# Fitting a minibinder to DinB

How can a small protein cover an oily patch without stranding the charges around it? This site on the damage-inducible protein DinB, from Bacillaceae, mixes valines, methionine and aromatic rings with acidic and basic side chains. Our 63-residue binder approaches it with two helices. Structures and outcomes here are computed predictions, and no binding has been measured.

Target sequence: MDQQFTKIYDYHVWANKRVFAKLKEVPEQLLQKEIQSVFPTILDAVGHTYRVDVVWLNVMMGKSFDEIVALMGGVTEKIKTMNLADFENAYQSLANQYEEFFSSLGYKDQPVVTEHPQFGKLESTVSELVQHVSNHGTYHRGNITAMLRQLGYSGASTDYIFYLFEKQKEEAR

Starting binder: MSERAKALEALMERFLRVLARYQELKERLRESGGKDEEVKRELRRVKKELKEVFWDLLFQTHQ

The two are predicted to dock like this:
């Protein structure tokens, strides 16, 4: 059916890998240094994005509220003690889980329903929620870039156009 | 330390505390065979708070 969402998610993974590559150039203690920004530290931004990506996968899979909050509890505890290498491994494992899930659907755009206590029921699809995951990731990758600049470091190049150039180059091989 | 760091820590701790209470009440209700009316009432109250803090933690940095 529509494979657009797998490309969008592939971009999200690609962009996260570039951010991790840049963060490895930064002394670990600076990733935990408080900065006057939307997150207290860079690792807080990384942890938030990871937690959100975990939640949305399980929403897409149709997990119950009880299953999702239990999972989010475990993630919230684990994040407290995770370093950069732990997050990189966790993001890779999560990407594998997203791909396993997409494959289990035959890459079809399955309907998904969720409910917010104030905004009510949302009738959506896997493709819409993948778009949210990628957009949310892009938002916080921008925050991380700003935080890196405050620490005297450059950000990673994660513009979608660079992903497209790279994919074209791979196809020409 | 900073107000934002304290707020983030407090939000995460509140989520974990409400979740633990929710899970405890669910277990107590199950052990009663679903018949403890006071536990049912408290469970409804705690579940509402859990939903609120769950979404607050999910959107914490957009505010």
């Amino acid at each position: 059916m529509d494979q657009q969402f797998t490309k969008i998610y592939d971009y999200h993974v690609w962009a996260n890998k570039r951010v991790f590559a840049k963060l490895k150039e930064v002394p670990e203690q600076l990733l935990q240094k408080e900065i006057q920004s939307v997150f207290p530290t860079i690792l807080d931004a990384v942890g938030h994005t990871y937690r959100v990506d975990v939640v949305w996968l399980n929403v897409m899979m149709g997990k119950s509220f009880d299953e999702i909050v239990a999972l989010m509890g475990g993630v919230t505890e684990k994040i407290k003690t995770m370093n950069l290498a732990d997050f990189e491994n966790a993001y890779q494992s999560l990407a594998n889980q997203y791909e396993e899930f997409f494959s289990s659907l035959g890459y079809k755009d399955q309907p998904v329903v969720t409910e917010h206590p104030q905004f009510g029921k949302l009738e959506s699809t896997v493709s819409e929620l993948v778009q949210h995951v990628s957009n949310h990731g892009t938002y916080h990758r921008g925050n991380i870039t700003a935080m890196l600049r405050q620490l005297g470091y450059s950000g990673a190049s994660t513009d979608y156009i660079f992903y497209l150039f790279e994919k074209q180059k791979e196809e020409a091989r | 330390m900073s107000e934002r760091a304290k707020a983030l820590e407090a939000l995460m701790e509140r989520f974990l505390r409400v979740l633990a209470r929710y899970q405890e009440l669910k277990e107590r209700l199950r052990e009663s065979g679903g018949k403890d009316e006071e536990v049912k009432r408290e469970l409804r109250r705690v579940k509402k708070e859990l939903k609120e803090v769950f979404w607050d933690l999910l959107f914490q940095t957009h505010q």

Mutations are always in the binder, and each variant is built from and compared with the best design so far.

## Ala5His/Leu19Tyr/Lys26Asn

Is Ala5His/Leu19Tyr/Lys26Asn predicted to bind more poorly than the starting design?

Result: Yes, more poorly. In helix 1, His5 adds a hydrogen bond to the target's Glu34, and Tyr19 extends to its Ala70. But uncharged Asn26 gives up lysine's salt bridge with the target's Asp66, which may outweigh those gains.

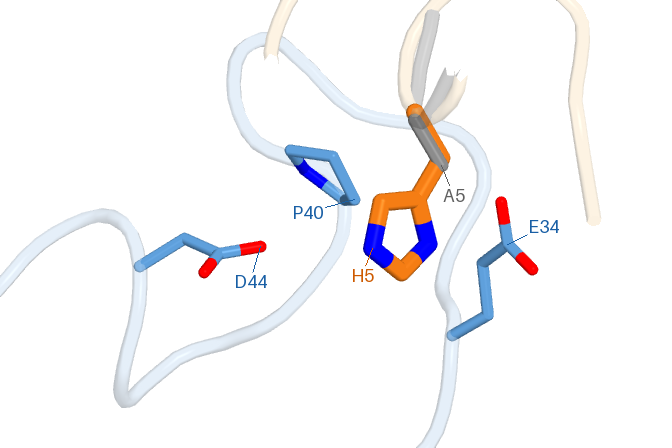
Ala5His beside Glu34, Pro40 and Asp44, with the old side chain gray, the new one orange and target residues blue. Here and below, any dashes link polar atoms that lie close in one sampled model; the text goes by what most predictions agree on, which may be fewer bonds.

## Phe54Ile/Leu57Trp

What is Phe54Ile/Leu57Trp predicted to do to binding?

Result: It impairs binding. In helix 2, Phe54 lies against the target's Val55, Ile68, Val69 and Met72. The smaller isoleucine meets Phe65 but loses Val55 and Ile68, while Trp57 trades Met72 for Thr76. The hydrophobic patch is probably less well filled.

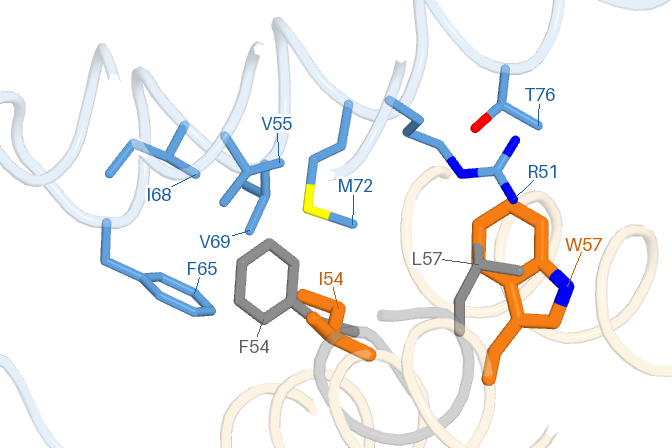
Phe54Ile/Leu57Trp among the target's Arg51, Val55, Ile68, Val69 and Met72.

## Arg44Ala/Thr61Gly

Do the predictions argue against Arg44Ala/Thr61Gly?

Result: Not necessarily; the pair is about neutral. Position 44 in helix 2 has no lasting target contact either way. In the tail, glycine gives up threonine's packing against the target's Phe39, though a new hydrogen bond from the binder's Gln60 backbone to the target's His48 may compensate.

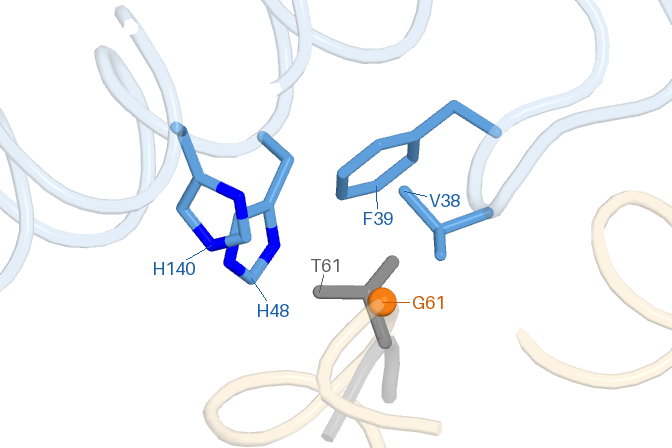
Thr61Gly near the target's Val38, Phe39, His48 and His140.

## Arg4Tyr/Leu50Arg

Does Arg4Tyr/Leu50Arg improve predicted binding?

Result: No, it is a regression. Tyr4, in helix 1, lies along the target's Val38–Pro40 loop and moves arginine's hydrogen bond from the Ser37 backbone to that of Val38. In helix 2, Arg50 forms a salt bridge with the target's Asp66, but the binder's Lys26 loses its own, suggesting competition for that acid.

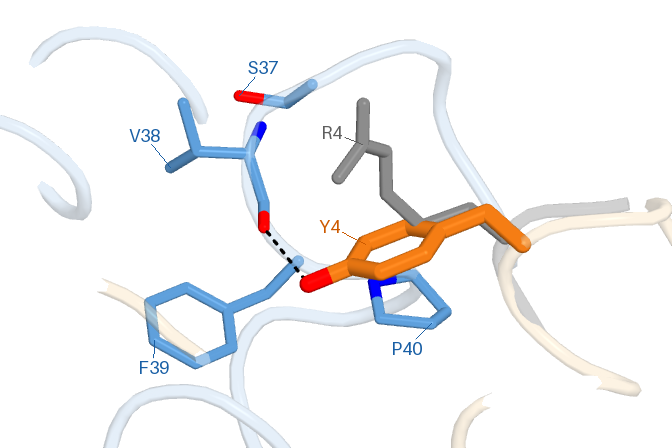
Arg4Tyr beside the target's Ser37, Val38, Phe39 and Pro40.

## Met12Glu/Gln23Phe

Is the predicted effect of Met12Glu/Gln23Phe on affinity positive, negative or null?

Result: Positive. In helix 1, Glu12 keeps methionine's contact with the target's Thr76 and adds a salt bridge to its Arg51. Where Gln23 only grazes the target's Ala70, Phe23 rests against Asp66, Val69 and Ala70. Either charge pairing or added burial could help, and both mutations are carried forward.

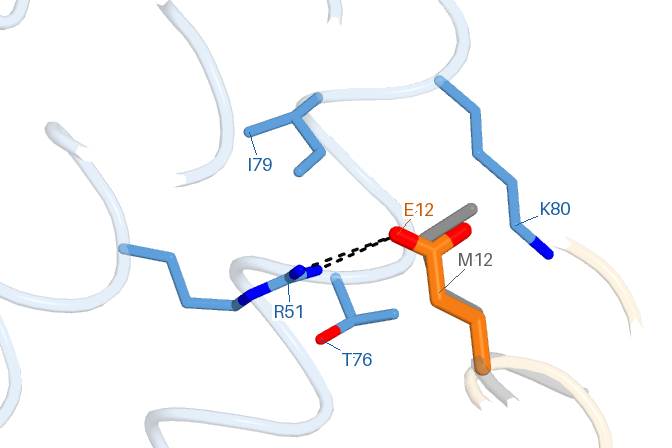
Met12Glu near the target's Arg51, Thr76, Ile79 and Lys80.

## Leu16Tyr/Leu19Phe

Is predicted binding preserved, improved or reduced following Leu16Tyr/Leu19Phe?

Result: Greatly reduced. Both helix 1 rings keep the leucines' contacts, and Tyr16 adds hydrogen bonding to the target's backbone at Gly73 and Glu77. Phe19 reaches the target's Ala70, which the binder's Phe23 loses. Crowding is plausible, although the contacts do not explain so large a drop.

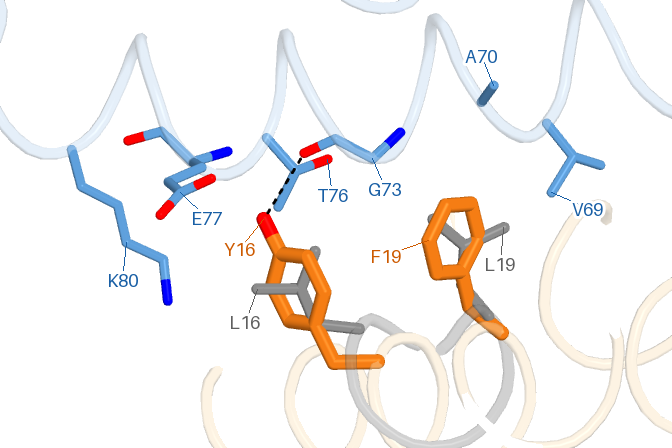
Leu16Tyr/Leu19Phe facing the target's Val69, Ala70, Gly73, Thr76 and Glu77.

## Leu57Phe/Leu58Ile

Is Leu57Phe/Leu58Ile predicted to bind more poorly than the best design so far?

Result: No, about equally. Both helix 2 positions leave the target's Met72, Phe57 for Thr76 and Ile58 for Arg51. The binder's Glu12 switches its salt bridge from the target's Arg51 to Lys80. These exchanges apparently balance.

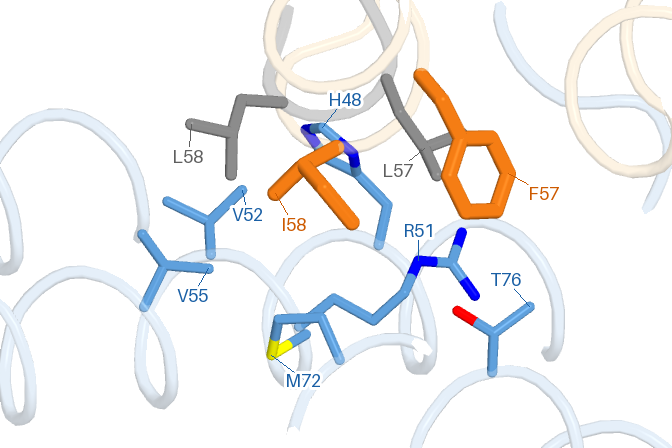
Leu57Phe/Leu58Ile among the target's Arg51, Val52, Val55, Met72 and Thr76.

## Tyr22Lys/Phe59His

What is Tyr22Lys/Phe59His expected to do to binding?

Result: It impairs binding severely. In helix 1, Tyr22 both lies against and hydrogen-bonds to the target's Asp66. Lysine offers a salt bridge instead, and the neighboring Phe23 loses the target's Asp66 and Val69. Position 59 in helix 2 makes only glancing contact either way, so the missing tyrosine ring is the likelier cause.

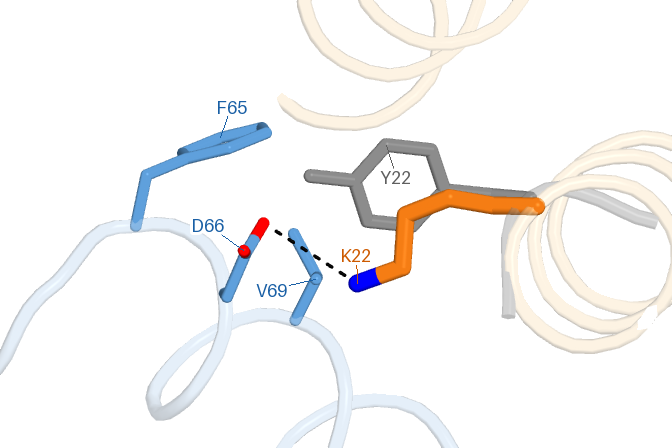
Tyr22Lys near the target's Phe65, Asp66 and Val69.

## Phe23Asn/Leu50Lys/Phe54Asn

Should Phe23Asn/Leu50Lys/Phe54Asn be avoided?

Result: Yes, predicted binding drops sharply. Hydrophobic side chains around the target's Val69 all turn polar. Asn23 loses contact, while Lys50 and Asn54 bond to the target's Asp66, a seemingly poor exchange for the lost packing. The binder repositions, and the start of its chain loses the target's Glu34, Ser37 and Pro40.

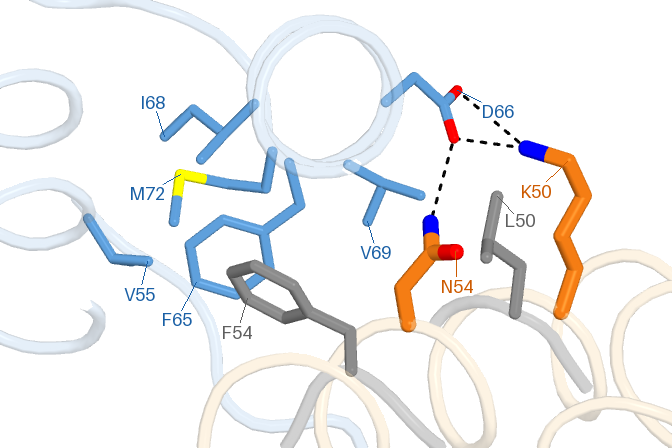
Leu50Lys/Phe54Asn near the target's Val55, Phe65, Asp66, Val69 and Met72.

## Lys26Arg/Glu52Met/Leu58Phe

Does Lys26Arg/Glu52Met/Leu58Phe represent a predicted improvement?

Result: No, a regression. Arg26 keeps the salt bridge to the target's Asp66 without lysine's packing, and Met52 in helix 2 settles against its Pro117. Phe58 leaves the target's Val52 and Val55 for Arg51, while the binder's Leu57 loses Arg51 and Met72. The ring may be displacing its neighbor.

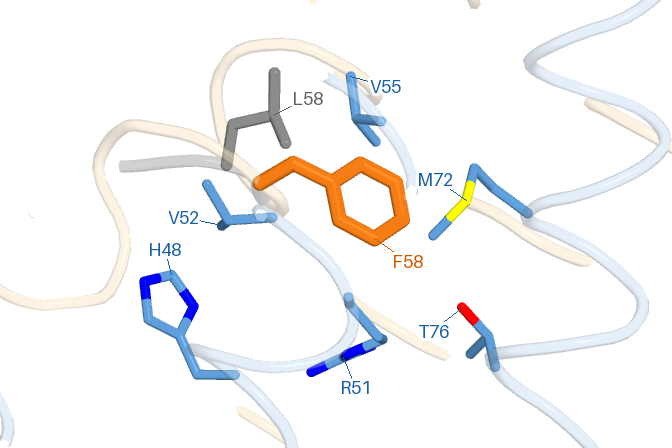
Leu58Phe among the target's Arg51, Val52, Val55 and Met72.

## Ser2His/Leu19Ser/Leu50Ile

Is the computed effect of Ser2His/Leu19Ser/Leu50Ile on affinity positive, negative or null?

Result: Negative. At the binder's N-terminus, His2 loses serine's hydrogen bonding to the target's Glu34. Little Ser19 scarcely reaches the target's Val69, though Ile50 keeps leucine's partners. Lost polar bonding and thinner hydrophobic cover could both contribute.

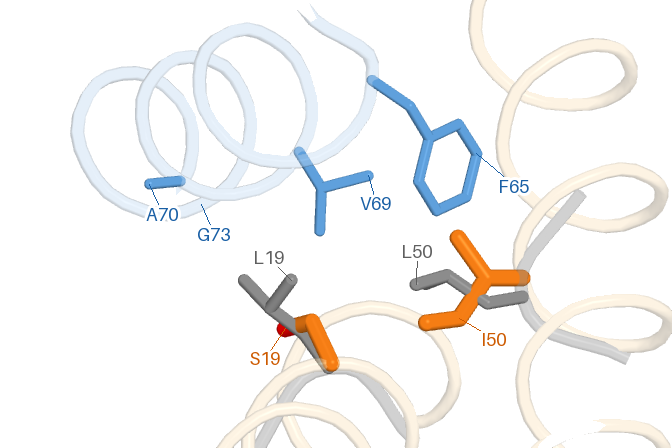
Leu19Ser/Leu50Ile near the target's Phe65, Val69, Ala70 and Gly73.

## Gln60Phe/Thr61Gly/His62Asp

Is predicted binding preserved, improved or reduced following Gln60Phe/Thr61Gly/His62Asp?

Result: Improved. In the tail, Phe60 sets a ring against the target's Phe39, and its backbone hydrogen-bonds to the target's His48, which glutamine simply rests against. Gly61 loses threonine's packing, and position 62 still only brushes the target's Tyr139. Aromatic contact aided by a flexible glycine may explain the gain, but no mutation is isolated. All three are carried forward.

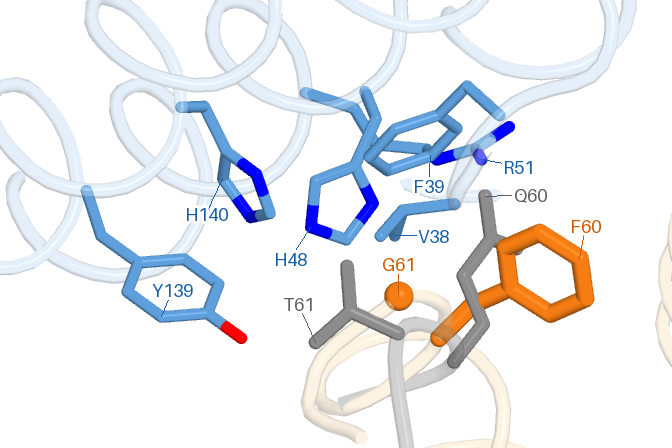
Gln60Phe/Thr61Gly near the target's Phe39, His48, Tyr139 and His140.

## Leu16Gln/Lys51Ser

Is Leu16Gln/Lys51Ser a poorer predicted binder than the best design so far?

Result: No, a roughly equivalent one. Gln16 loses leucine's contact with the target's Thr76 but hydrogen-bonds to its Glu77 and Gly73 backbone, apparently an even trade. In helix 2, Ser51 keeps lysine's contact with the target's Phe65 and adds Pro117.

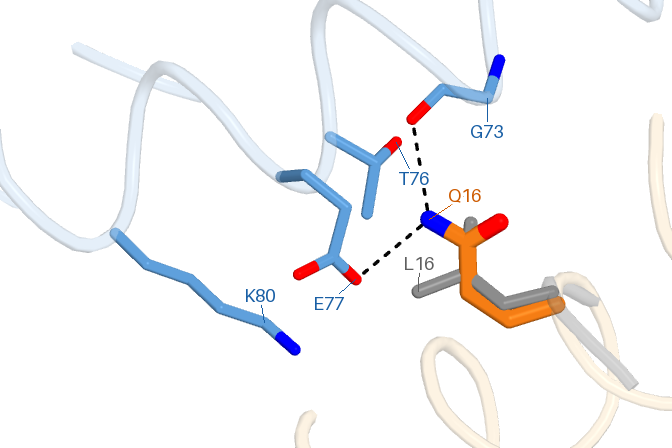
Leu16Gln facing the target's Gly73, Thr76, Glu77 and Lys80.

## Leu16Gln/Lys51Ser/Glu52Gln

What is Leu16Gln/Lys51Ser/Glu52Gln predicted to do to binding?

Result: It leaves binding essentially unchanged. Gln16 and Ser51 behave as before, and Gln52 touches the target's Pro117 just as glutamate does. Since only position 52 differs from the previous variant, its charge seems unimportant.

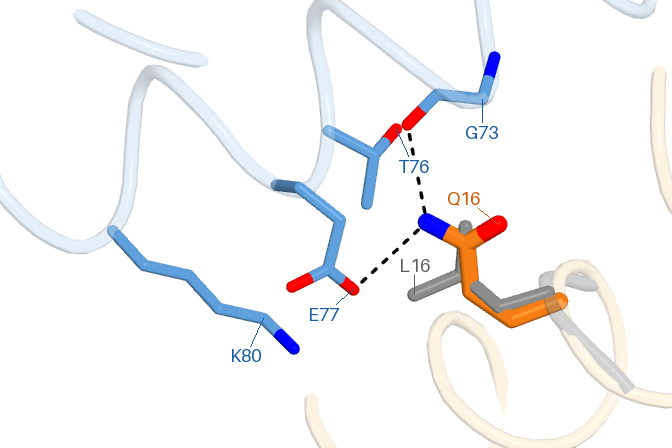
Leu16Gln beside the target's Gly73, Thr76 and Glu77.

## Ala5Val/Leu19Met/Leu58Phe

Should Ala5Val/Leu19Met/Leu58Phe be avoided?

Result: Yes, predicted binding drops. Val5 adds contact with the target's Glu34, Met19 adds Gly73, and Phe58 trades Met72 for Trp56. Meanwhile the binder's Phe23 and Phe54 lose the target's Val69, and its Trp55 loses Trp56. The new side chains may be unsettling the existing rings.

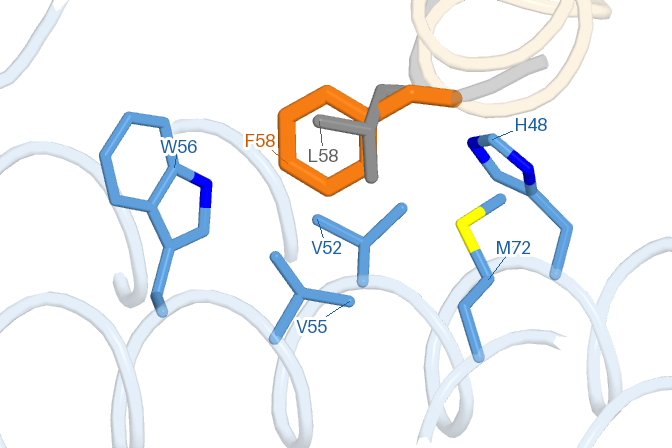
Leu58Phe among the target's Val52, Val55, Trp56 and Met72.

## Arg4Ala/Leu16Gln/Glu52Gln

Does Arg4Ala/Leu16Gln/Glu52Gln improve predicted binding?

Result: No; it is neither clearly better nor worse. Ala4 exchanges arginine's hydrogen bond to the target's Val38 backbone for contact with Phe39 and Pro40. Gln16 again replaces some packing with hydrogen bonds, and Gln52 leaves the target's Pro117 to bond with Gln118. Arginine appears dispensable here.

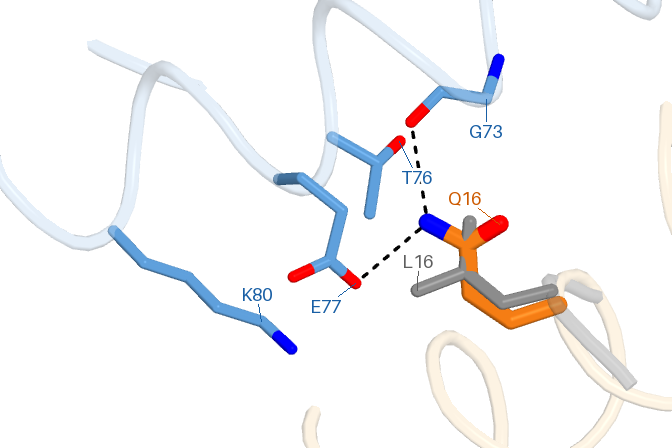
Leu16Gln near the target's Gly73, Glu77 and Lys80.

## Arg4Ala/Leu16Gln/Val53Ala

Is the expected effect of Arg4Ala/Leu16Gln/Val53Ala on affinity positive, negative or null?

Result: Roughly null. Ala4 and Gln16 make much the same exchanges as before. Position 53 in helix 2 has no persistent target contact as valine or alanine, so trimming it probably costs little.

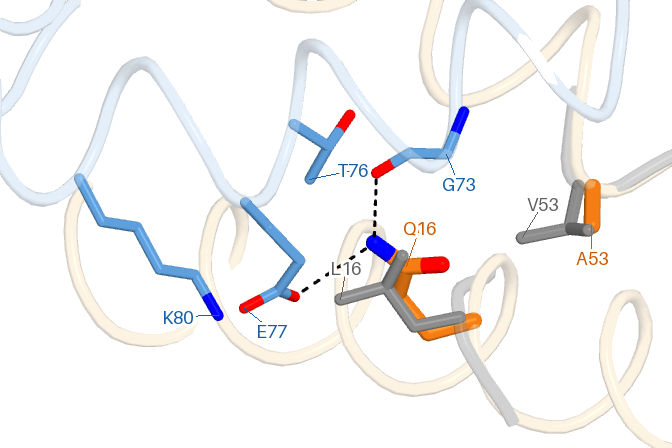
Leu16Gln/Val53Ala with the target's Gly73, Thr76, Glu77 and Lys80.

## What the predictions favor

The best design overall carries Met12Glu/Gln23Phe/Gln60Phe/Thr61Gly/His62Asp. It is predicted to bind better than the starting design, with a confidently modelled interface.

Final binder: MSERAKALEALEERFLRVLARYFELKERLRESGGKDEEVKRELRRVKKELKEVFWDLLFFGDQ

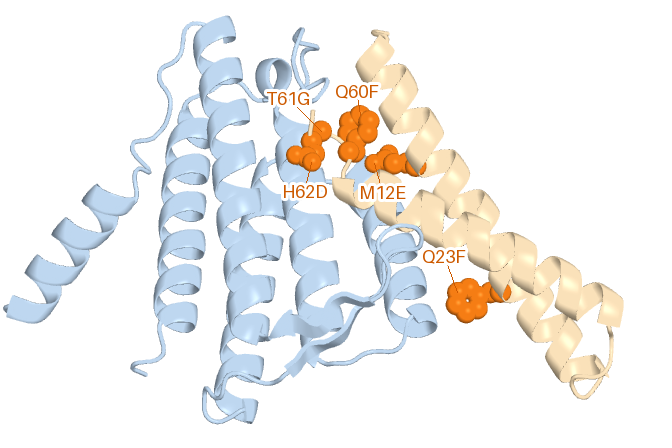
The final complex, with the target pale blue, the binder pale orange and side chains that differ from the start as orange spheres.

The predictions favor hydrophobic cover over the target's Val52, Val55, Phe65, Val69 and Met72, supplied by the binder's leucines at 19, 50 and 58 and phenylalanines at 23 and 54, with Trp55 reaching the target's Trp56 and Pro117. Around this patch, they favor Tyr22 and Lys26 at the target's Asp66, an acid at 12 near its Arg51, Ser2 at its Glu34, and Phe60 followed by glycine at its Phe39. Binder position 16 accepts leucine or glutamine, 52 accepts glutamate or glutamine, and 4, 44 and 53 tolerate alanine.

The predictions discourage rings at 16, 19 or 58, replacing Leu19, Tyr22 or Phe54, and putting positive charge at 50. Because these mutations come in groups, individual blame remains an inference. Still, a new hydrogen bond or salt bridge seems unlikely to pay for disturbing the hydrophobic center.